The target is acyl carrier protein from a Gemmatimonadota bacterium, and the binder is a nanobody. Residues are numbered sequentially along each chain as shown.

Target: MHTSRSEIIARVRDFLQENFLYMHTNFQLGDDDGLLDKGVIDSMGIVEVISFIEAEFGVQALEEEVSQQNFGSLSAIARFVAEKQSLVTA

Starting nanobody: QVQLQESGGGLVQPGGSLRLSCAASGSISDANAVGWYRQAPGKQREPVAISLKRRGTFYAEPVKGRFTISRDNAQNKVYLQMNSLKPEDTAVYYCWLRLPGSSRGSWGQGTQVTVSS

The two are predicted to dock like this:
Amino acid sequence: MHTSRSEIIARVRDFLQENFLYMHTNFQLGDDDGLLDKGVIDSMGIVEVISFIEAEFGVQALEEEVSQQNFGSLSAIARFVAEKQSLVTA
Amino acid sequence: QVQLQESGGGLVQPGGSLRLSCAASGSISDANAVGWYRQAPGKQREPVAISLKRRGTFYAEPVKGRFTISRDNAQNKVYLQMNSLKPEDTAVYYCWLRLPGSSRGSWGQGTQVTVSS
Repeated sequence: MHTSRSEIIARVRDFLQENFLYMHTNFQLGDDDGLLDKGVIDSMGIVEVISFIEAEFGVQALEEEVSQQNFGSLSAIARFVAEKQSLVTA
Repeated sequence: QVQLQESGGGLVQPGGSLRLSCAASGSISDANAVGWYRQAPGKQREPVAISLKRRGTFYAEPVKGRFTISRDNAQNKVYLQMNSLKPEDTAVYYCWLRLPGSSRGSWGQGTQVTVSS
């Protein structure tokens, strides 16, 4: 059974809150907010996200797949993970 | 459950070097990532160096060229070589890794590094 996109978003949001936003009580992260543009994460933060999604969801991000299109927002990450999971579970 | 224990911290003068070691209670060869984080008083814990299994090693900008992460899978150890240390490197340093299927990384207890004249 595939993890739903809303479930993926929730898990990634929790990860970001615990690791990057726990000191920002007034900041609300929207599903489509630009993670780099809003200063939520920096380049090292992207590395942490990659390690998390690979371990959590059992997917692998290829070097060429690490892009703004795939990792720029919660929605982008969730789409990327869902697509990778579909390819694995054939 | 993998347990991590850091060692090698201490007091050092600016420009000095330290080598941190991290002993893991189990195999680290399958880890998706191994790394070192640091936390200065009153600040968020921040990544210093992360080695991803298939993509190599990444360093925070303030430490590039001065710090080197490495590991010994046979002994289940991770290292951080710290050269040209500066007072702003003063922090508690934490060993960290993330294993497949785990939503939470494994953390060590931390070792204090103090850089002071």

The structures described here are computed, and so is every effect on binding, judged from how favorably a structure prediction model rated the interface; none of it was measured.

The first candidate carried two edits to the starting design, which served as the current lead. F58V shortened a CDR2 side chain that rested on the target's Met44 and Val47, and S102L enlarged a CDR3 residue only lightly in contact with Ala55 and Glu56. Together they were computed to be unfavorable, and the lead stayed as it was. The model gave no trustworthy placement for either new residue. Valine offers less nonpolar surface than phenylalanine, which may have weakened the CDR2 contact, but the pair does not show which edit did the harm.

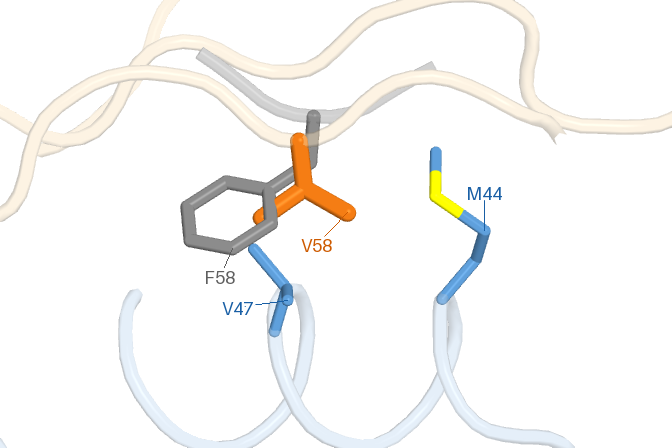
Close-up of F58V, with the old side chain gray, the new one orange and the target's Met44 and Val47 blue. These views use one predicted model apiece and draw its polar contacts as dashes; some don't hold up in repeat predictions, and the text doesn't count them.

The next candidate had a single edit, R98D, in CDR3. Arg98 of the binder hydrogen-bonded to the target's Ser51 and lay against Ser51, Phe52 and Ala55. The edit was computed to be strongly unfavorable, so the current lead kept its arginine. No reliable pose came with Asp98. The likely reason is that aspartate is shorter and reverses the charge, on a stretch of target that also holds Glu54 and Glu56.

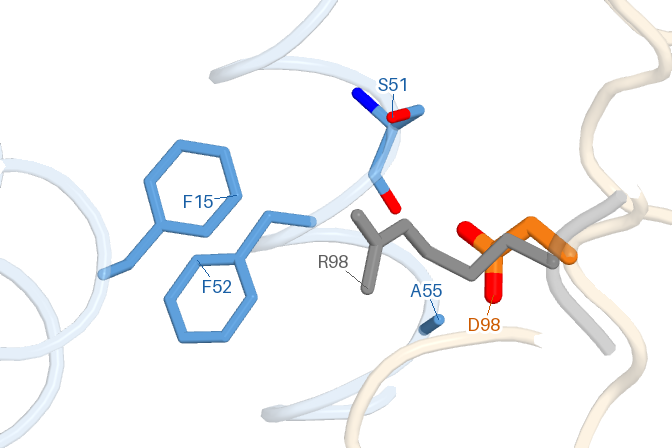
Close-up of R98D, the variant laid onto the earlier design's pose, with the target's Phe15, Ser51, Phe52 and Ala55.

S102M was then tried alone. Ser102, in CDR3, made only slight contact with the target's Ala55 and Glu56. This edit was computed to be neither favorable nor unfavorable, and the current lead was retained. Met102 grazed Glu56 and no longer reached Ala55. A longer, nonpolar side chain gained no substantial contact here, which probably explains why so little changed.

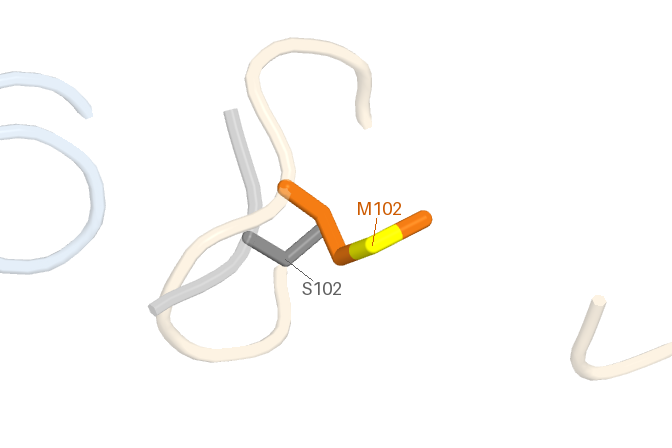
Close-up of S102M, with no target residue close enough to be drawn.

N32D followed, in CDR1, where Asn32 lay against the target's Ala55. Asparagine and aspartate are nearly the same size, so the edit mainly exchanged a neutral polar group for a negative charge. It was computed to be unfavorable, and the current lead did not change. The model could not place Asp32 with confidence. Repulsion from the acidic residues beside Ala55, Glu54 and Glu56, is a plausible cause.

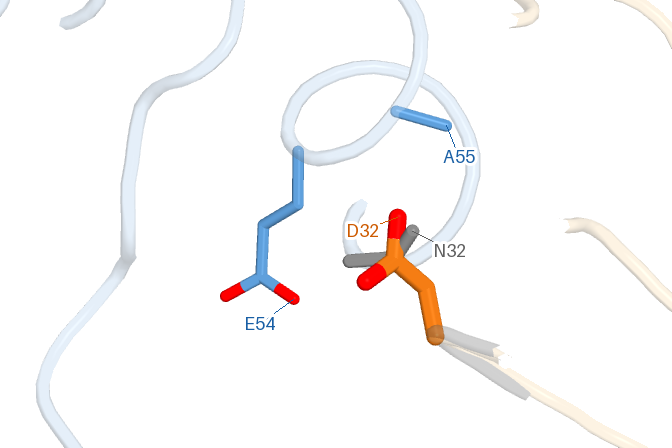
Close-up of N32D, the variant laid onto the earlier design's pose, with the target's Glu54 and Ala55.

Two CDR2 edits came next, L52M and R55P. Leu52 rested on the target's Val47 and Ser51. Arg55 formed a salt bridge with Glu54, and its side chain hydrogen-bonded to the backbone of Ala61. The pair was computed to be strongly favorable and became the current lead. Met52 now lay on Ile50 and Ser51, while Pro55 met Ile50, Ala61, Glu63 and Val66. Elsewhere, the binder's Gln44 gained a hydrogen bond to Tyr22 and Arg54 settled on Leu62. Nonpolar contact around Pro55 may have more than repaid the lost salt bridge, though this candidate alone cannot divide the credit.

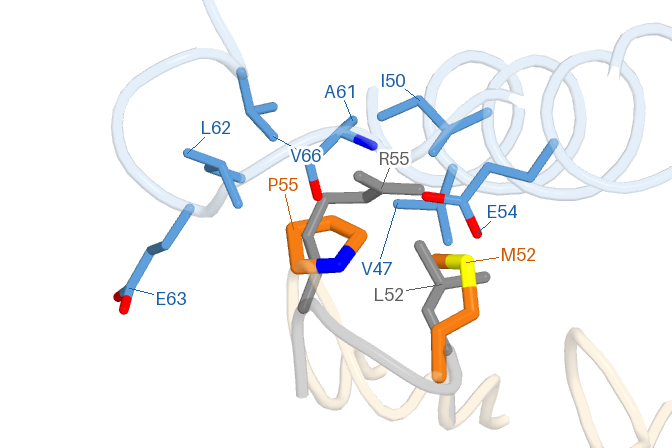
Close-up of R55P and L52M, the old binder laid onto the new pose, with the target's Val47, Ile50, Glu54, Ala61, Leu62, Glu63 and Val66.

The following candidate combined L99F and G105P, both in CDR3. Leu99 had only a glancing contact with the target's Ala55, and Gly105 had no steady contact at all. The combination was computed to be favorable, by a clear margin, and replaced the current lead. Phe99 still only grazed Ala55, and Pro105 touched nothing steadily. The visible gains lay elsewhere: the side chain of Asn32 hydrogen-bonded to the backbone of Ser51, and Arg104 formed a salt bridge with Glu18, while Gln44 lost its packing against Tyr22. The edits may have acted indirectly, through the shape of the loop, but the contacts do not prove it.

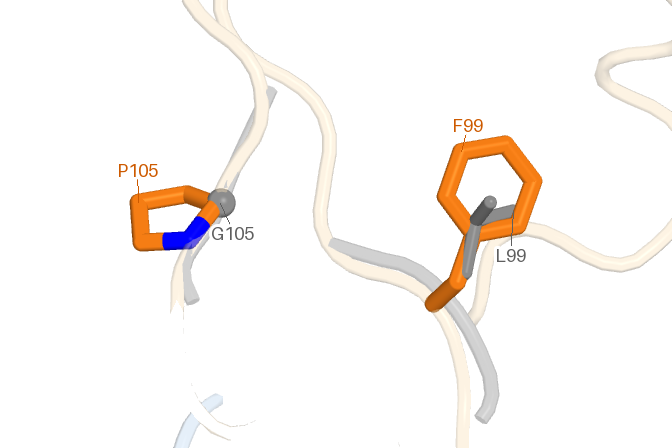
Close-up of L99F and G105P, with no target residue close enough to be drawn.

R98S and S103F were then made together in CDR3. Arg98 still held Ser51 by a hydrogen bond and covered Ser51, Phe52 and Ala55; Ser103 lightly touched Phe52 and Glu56. This candidate was computed to be strongly unfavorable, leaving the current lead in place. Neither replacement had a dependable pose. Serine is too short to replace arginine's reach, a likely contributor, although the effect of Phe103 was not separated.

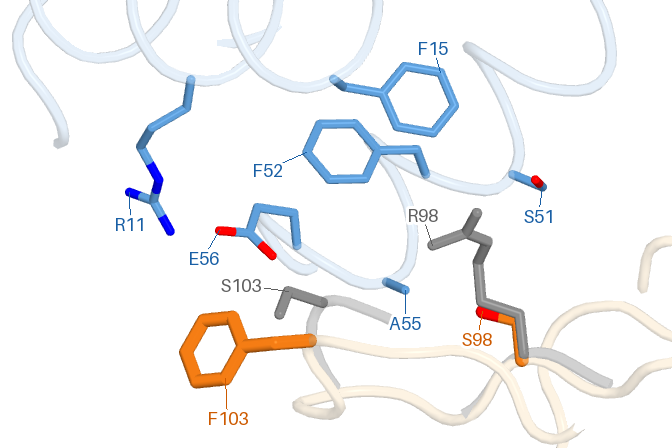
Close-up of R98S and S103F, the variant laid onto the earlier design's pose, with the target's Arg11, Phe15, Ser51, Phe52, Ala55 and Glu56.

Y59L was a single edit at the end of CDR2, where Tyr59 made slight contact with the target's Met44. It was computed to be strongly unfavorable, and the current lead retained Tyr59. The model offered no firm position for Leu59. Leucine lacks the aromatic ring and hydroxyl of tyrosine, but so slight a contact does not explain so large a loss.

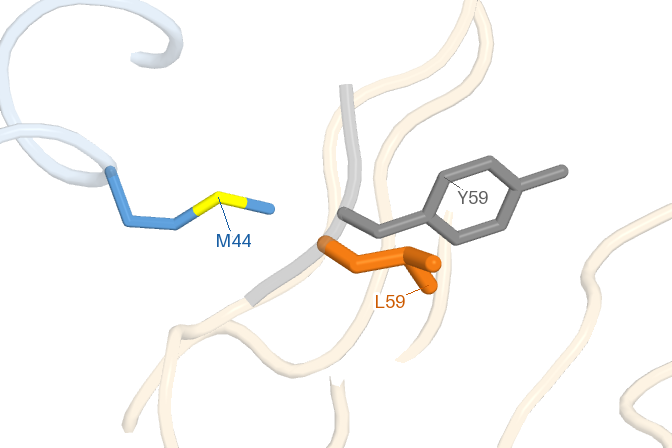
Close-up of Y59L, with the target's Met44.

Another candidate joined A33P in CDR1 to R98H in CDR3. Ala33 brushed the target's Ser51, and Arg98 kept the contacts with Ser51, Phe52 and Ala55 already described. The two edits were computed to be strongly unfavorable together, and the current lead stood. Neither new residue was placed convincingly. Histidine is shorter than arginine and less reliably charged, which may have mattered; the rigid proline could also have disturbed CDR1, and the two effects cannot be told apart.

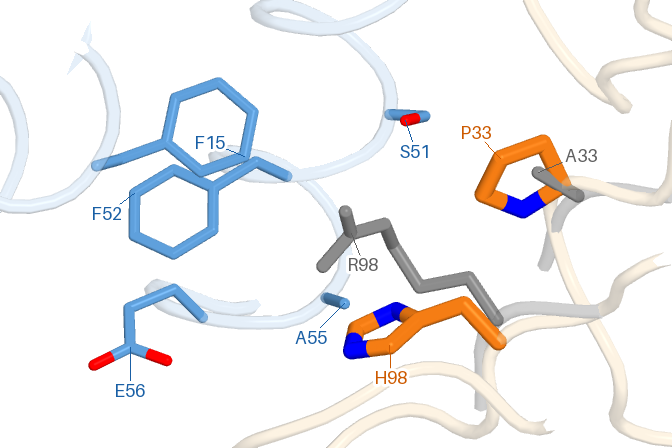
Close-up of R98H and A33P, the variant laid onto the earlier design's pose, with the target's Phe15, Ser51, Phe52, Ala55 and Glu56.

M52L restored the original CDR2 leucine while Pro55 stayed in place. Met52 rested on the target's Ile50 and Ser51. The reversal was computed to be strongly unfavorable, so methionine remained in the current lead. Leu52 touched Val47, Ile50 and Ser51, more residues than before, yet Asn32 lost its packing on Ala55 and Pro55 lost its contact with Ile50. Methionine's longer, more flexible side chain may suit this arrangement better. The result isolates a predicted benefit of Met52 in the presence of Pro55.

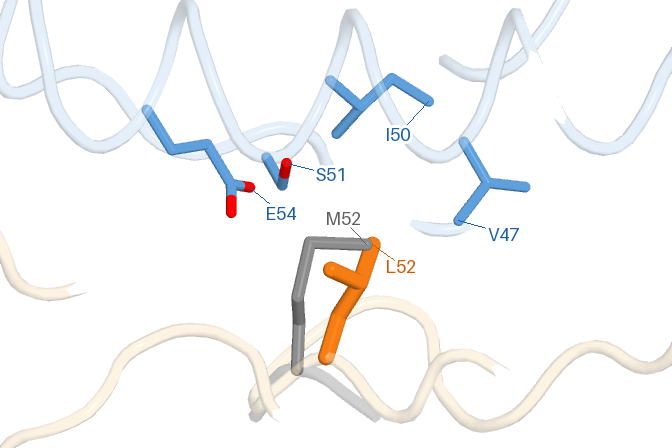
Close-up of M52L, with the target's Val47, Ile50, Ser51 and Glu54.

R98Y and S103D were paired next. Arg98 supplied the hydrogen bond to the target's Ser51 and the packing around it, and Ser103 sat lightly by Phe52 and Glu56. The pair was computed to be strongly unfavorable, and the current lead was kept. No pose could be relied on for Tyr98 or Asp103. Tyrosine has bulk and a polar group but no positive charge, while Asp103 placed a negative charge near Glu56; either could have contributed.

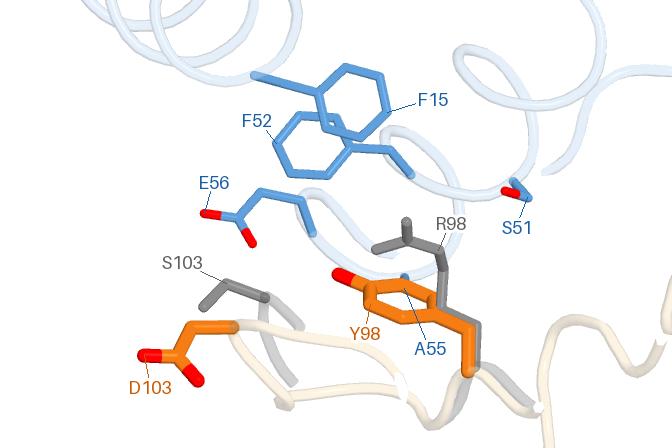
Close-up of R98Y and S103D, the variant laid onto the earlier design's pose, with the target's Phe15, Ser51, Phe52, Ala55 and Glu56.

F58L in CDR2 was then combined with P100V in CDR3. In the current lead Phe58 rested on the target's Val47, and Pro100 made slight contact with Ala55. The outcome was computed to be strongly unfavorable, and neither edit was carried forward. The model was unsure of both new side chains. Leucine is nonpolar but lacks phenylalanine's broad aromatic face, a possible reason; the share due to Val100 is unknown.

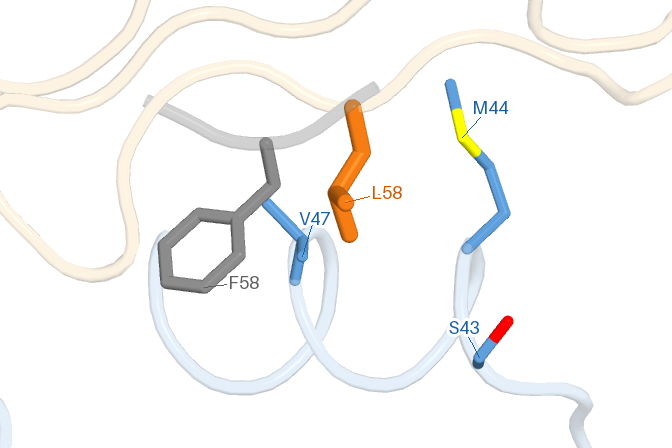
Close-up of F58L, with the target's Ser43, Met44 and Val47.

R98F and S103Y put two aromatic residues into CDR3, in place of the arginine that bound the target's Ser51 and the serine that lightly touched Phe52 and Glu56. Computed to be strongly unfavorable, this candidate did not displace the current lead. Its new contacts could not be read with confidence. Phenylalanine brings bulk but neither charge nor hydrogen-bonding ability, so it could not have replaced Arg98's polar contact; Tyr103 may have added to the loss.

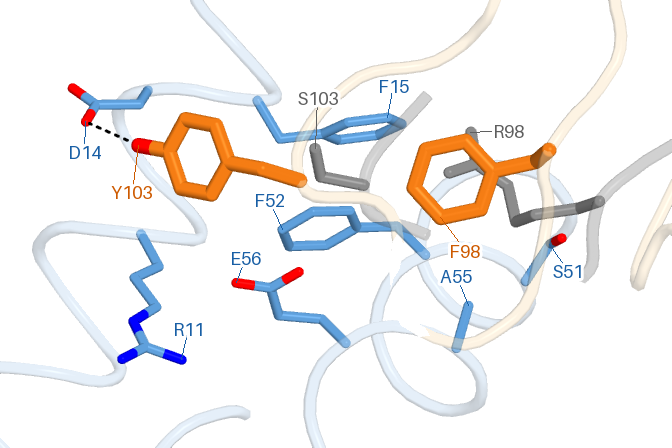
Close-up of R98F and S103Y, with the target's Arg11, Asp14, Phe15, Ser51, Phe52, Ala55 and Glu56.

S103N and R104N altered neighboring CDR3 residues. Ser103 had its light contact with the target's Phe52 and Glu56, and Arg104 held a salt bridge with Glu18. Their replacement was computed to be strongly unfavorable, and the current lead was unchanged. Neither asparagine had a settled pose. Asparagine is neutral and cannot form that salt bridge, a likely part of the loss, though Asn103 changed at the same time.

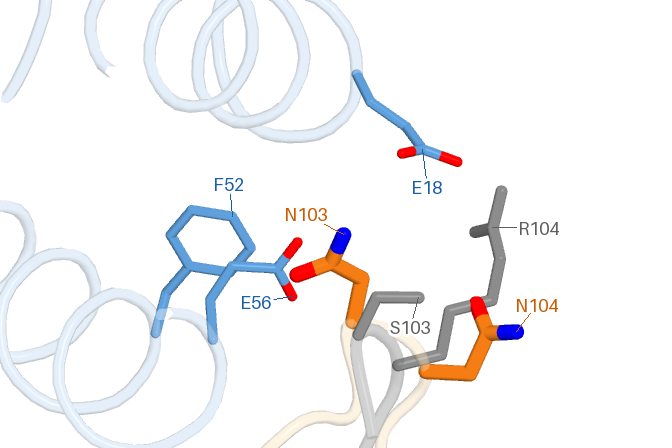
Close-up of S103N and R104N, the variant laid onto the earlier design's pose, with the target's Glu18, Phe52 and Glu56.

N32L in CDR1 was joined with F58M in CDR2. The side chain of Asn32 hydrogen-bonded to the backbone of the target's Ser51 and also lay on Ala55, while Phe58 rested on Val47. The joint effect was computed to be strongly unfavorable, and both original residues stayed in the current lead. The model reached no credible placement for Leu32 or Met58. Leucine's side chain cannot hydrogen-bond, and methionine has no aromatic ring; both losses may have counted.

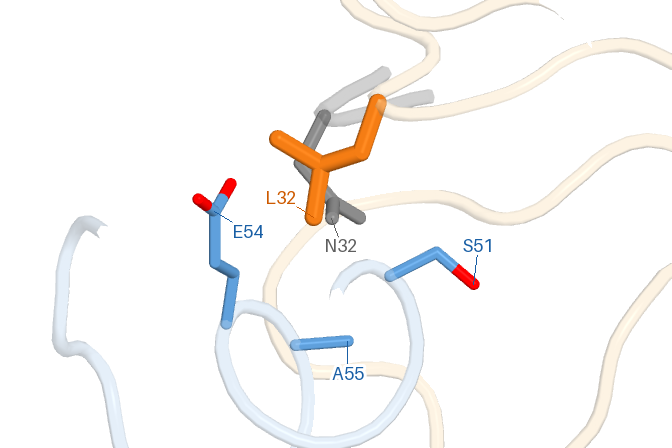
Close-up of N32L, with the target's Ser51, Glu54 and Ala55.

R54L was a single CDR2 edit. Arg54 lay against the target's Leu62 and made no salt bridge. Its replacement was computed to be favorable, again by a clear margin, and the edited design became the current lead. Leu54 packed against Gln60 instead. Removing a charge that had no partner may have helped, but one exchanged contact does not fully explain the gain.

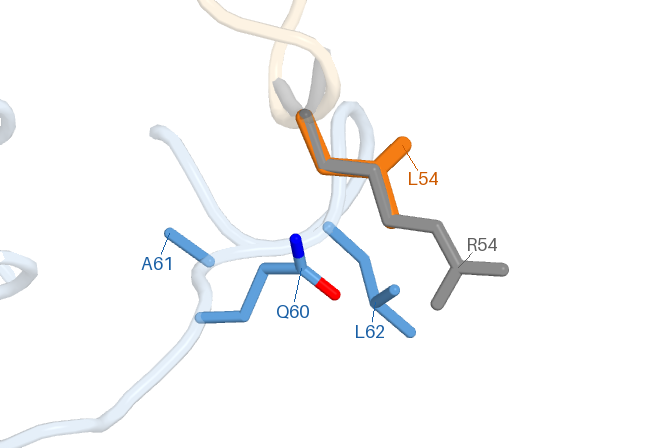
Close-up of R54L, with the target's Gln60, Ala61 and Leu62.

F58L and Y59R changed adjacent CDR2 residues. Phe58 rested on the target's Val47, and Tyr59 lightly touched Met44. This candidate was computed to be strongly unfavorable, and the current lead kept both aromatic residues. Neither Leu58 nor Arg59 was positioned with any certainty. Both edits removed an aromatic ring beside a nonpolar part of the target, a plausible but unseparated cause.

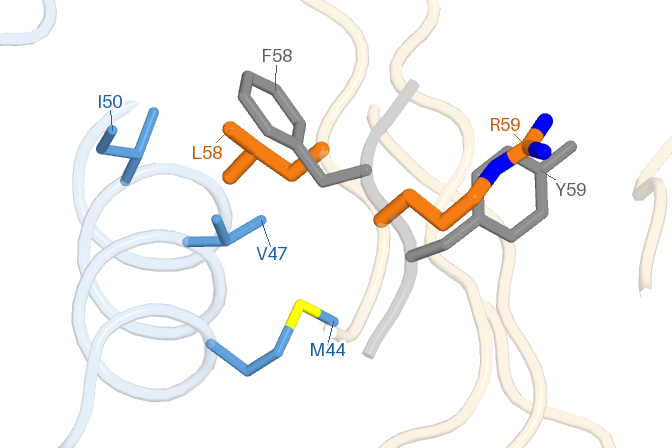
Close-up of Y59R and F58L, the variant laid onto the earlier design's pose, with the target's Met44, Val47 and Ile50.

N32D and R104L came together in the last candidate. Asn32 bonded to the backbone of the target's Ser51 and packed on Ala55, and Arg104 paired with Glu18. The result was computed to be strongly unfavorable, and the current lead stood. No sound pose emerged for either replacement. Asp32 added a negative charge near acidic residues, and Leu104 could not keep the salt bridge; the contributions remain mixed.

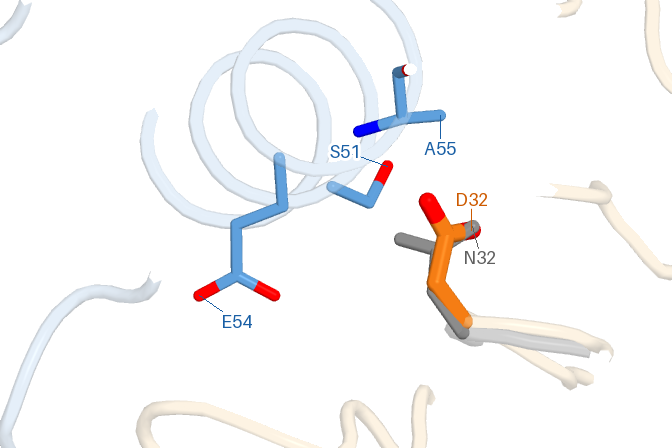
Close-up of N32D, the variant laid onto the earlier design's pose, with the target's Ser51, Glu54 and Ala55.

The overall best was therefore the candidate that added R54L. It differs from the starting design by L52M, R54L, R55P, L99F and G105P, and is computed to be strongly favorable relative to it.

Final nanobody: QVQLQESGGGLVQPGGSLRLSCAASGSISDANAVGWYRQAPGKQREPVAISMKLPGTFYAEPVKGRFTISRDNAQNKVYLQMNSLKPEDTAVYYCWLRFPGSSRPSWGQGTQVTVSS

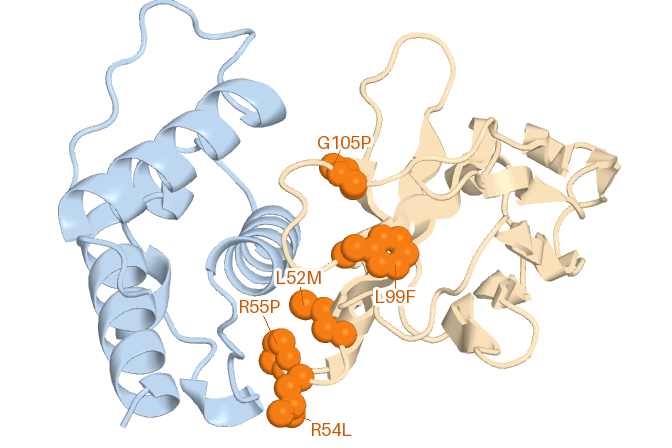
The whole final complex, with the target pale blue, the binder pale orange and the side chains that differ from the start shown as orange spheres.

For this target, the predictions favor a nanobody that covers the nonpolar surface around Met44, Val47 and Ile50 while making polar contacts at Ser51 and Glu18. In CDR2, they favor Met52 over leucine when Pro55 is present, and a neutral, nonpolar Leu54 over arginine. Pro55 belongs to a strongly favored pair and touches Ile50, Ala61 and Val66, but its own share was never isolated. Aromatic residues are favored at 58 and 59: leucine alone at 59 was strongly unfavorable, whereas every Phe58 replacement came with another edit.

In CDR3, Arg98 is the most consistently supported residue. Aspartate alone was strongly unfavorable, and serine, histidine, tyrosine and phenylalanine fared no better in pairs, so neither bulk nor polarity by itself appears to be enough. Arg104 is best kept positive to face Glu18, though its replacements were also tested only in pairs. In CDR1, Asn32 suits both Ala55 and the backbone of Ser51; aspartate there is best avoided, and leucine has only paired evidence against it. Position 102 tolerated methionine without gain. Ser103 is safer left alone, although no edit there was tested separately. Phe99 and Pro105 are favored as a pair, with no direct contact to explain why.

The unedited residues Tyr37, Gln44, Pro47, Ile50 and Gly101 also contribute modelled contacts: Tyr37 with Glu48, Gln44 with Tyr22, Pro47 with Met44 and Glu48, Ile50 with Met44, Val47 and Glu48, and Gly101 through a backbone-to-backbone hydrogen bond with Ala55. Keeping them is prudent, but their side-chain preferences remain untested.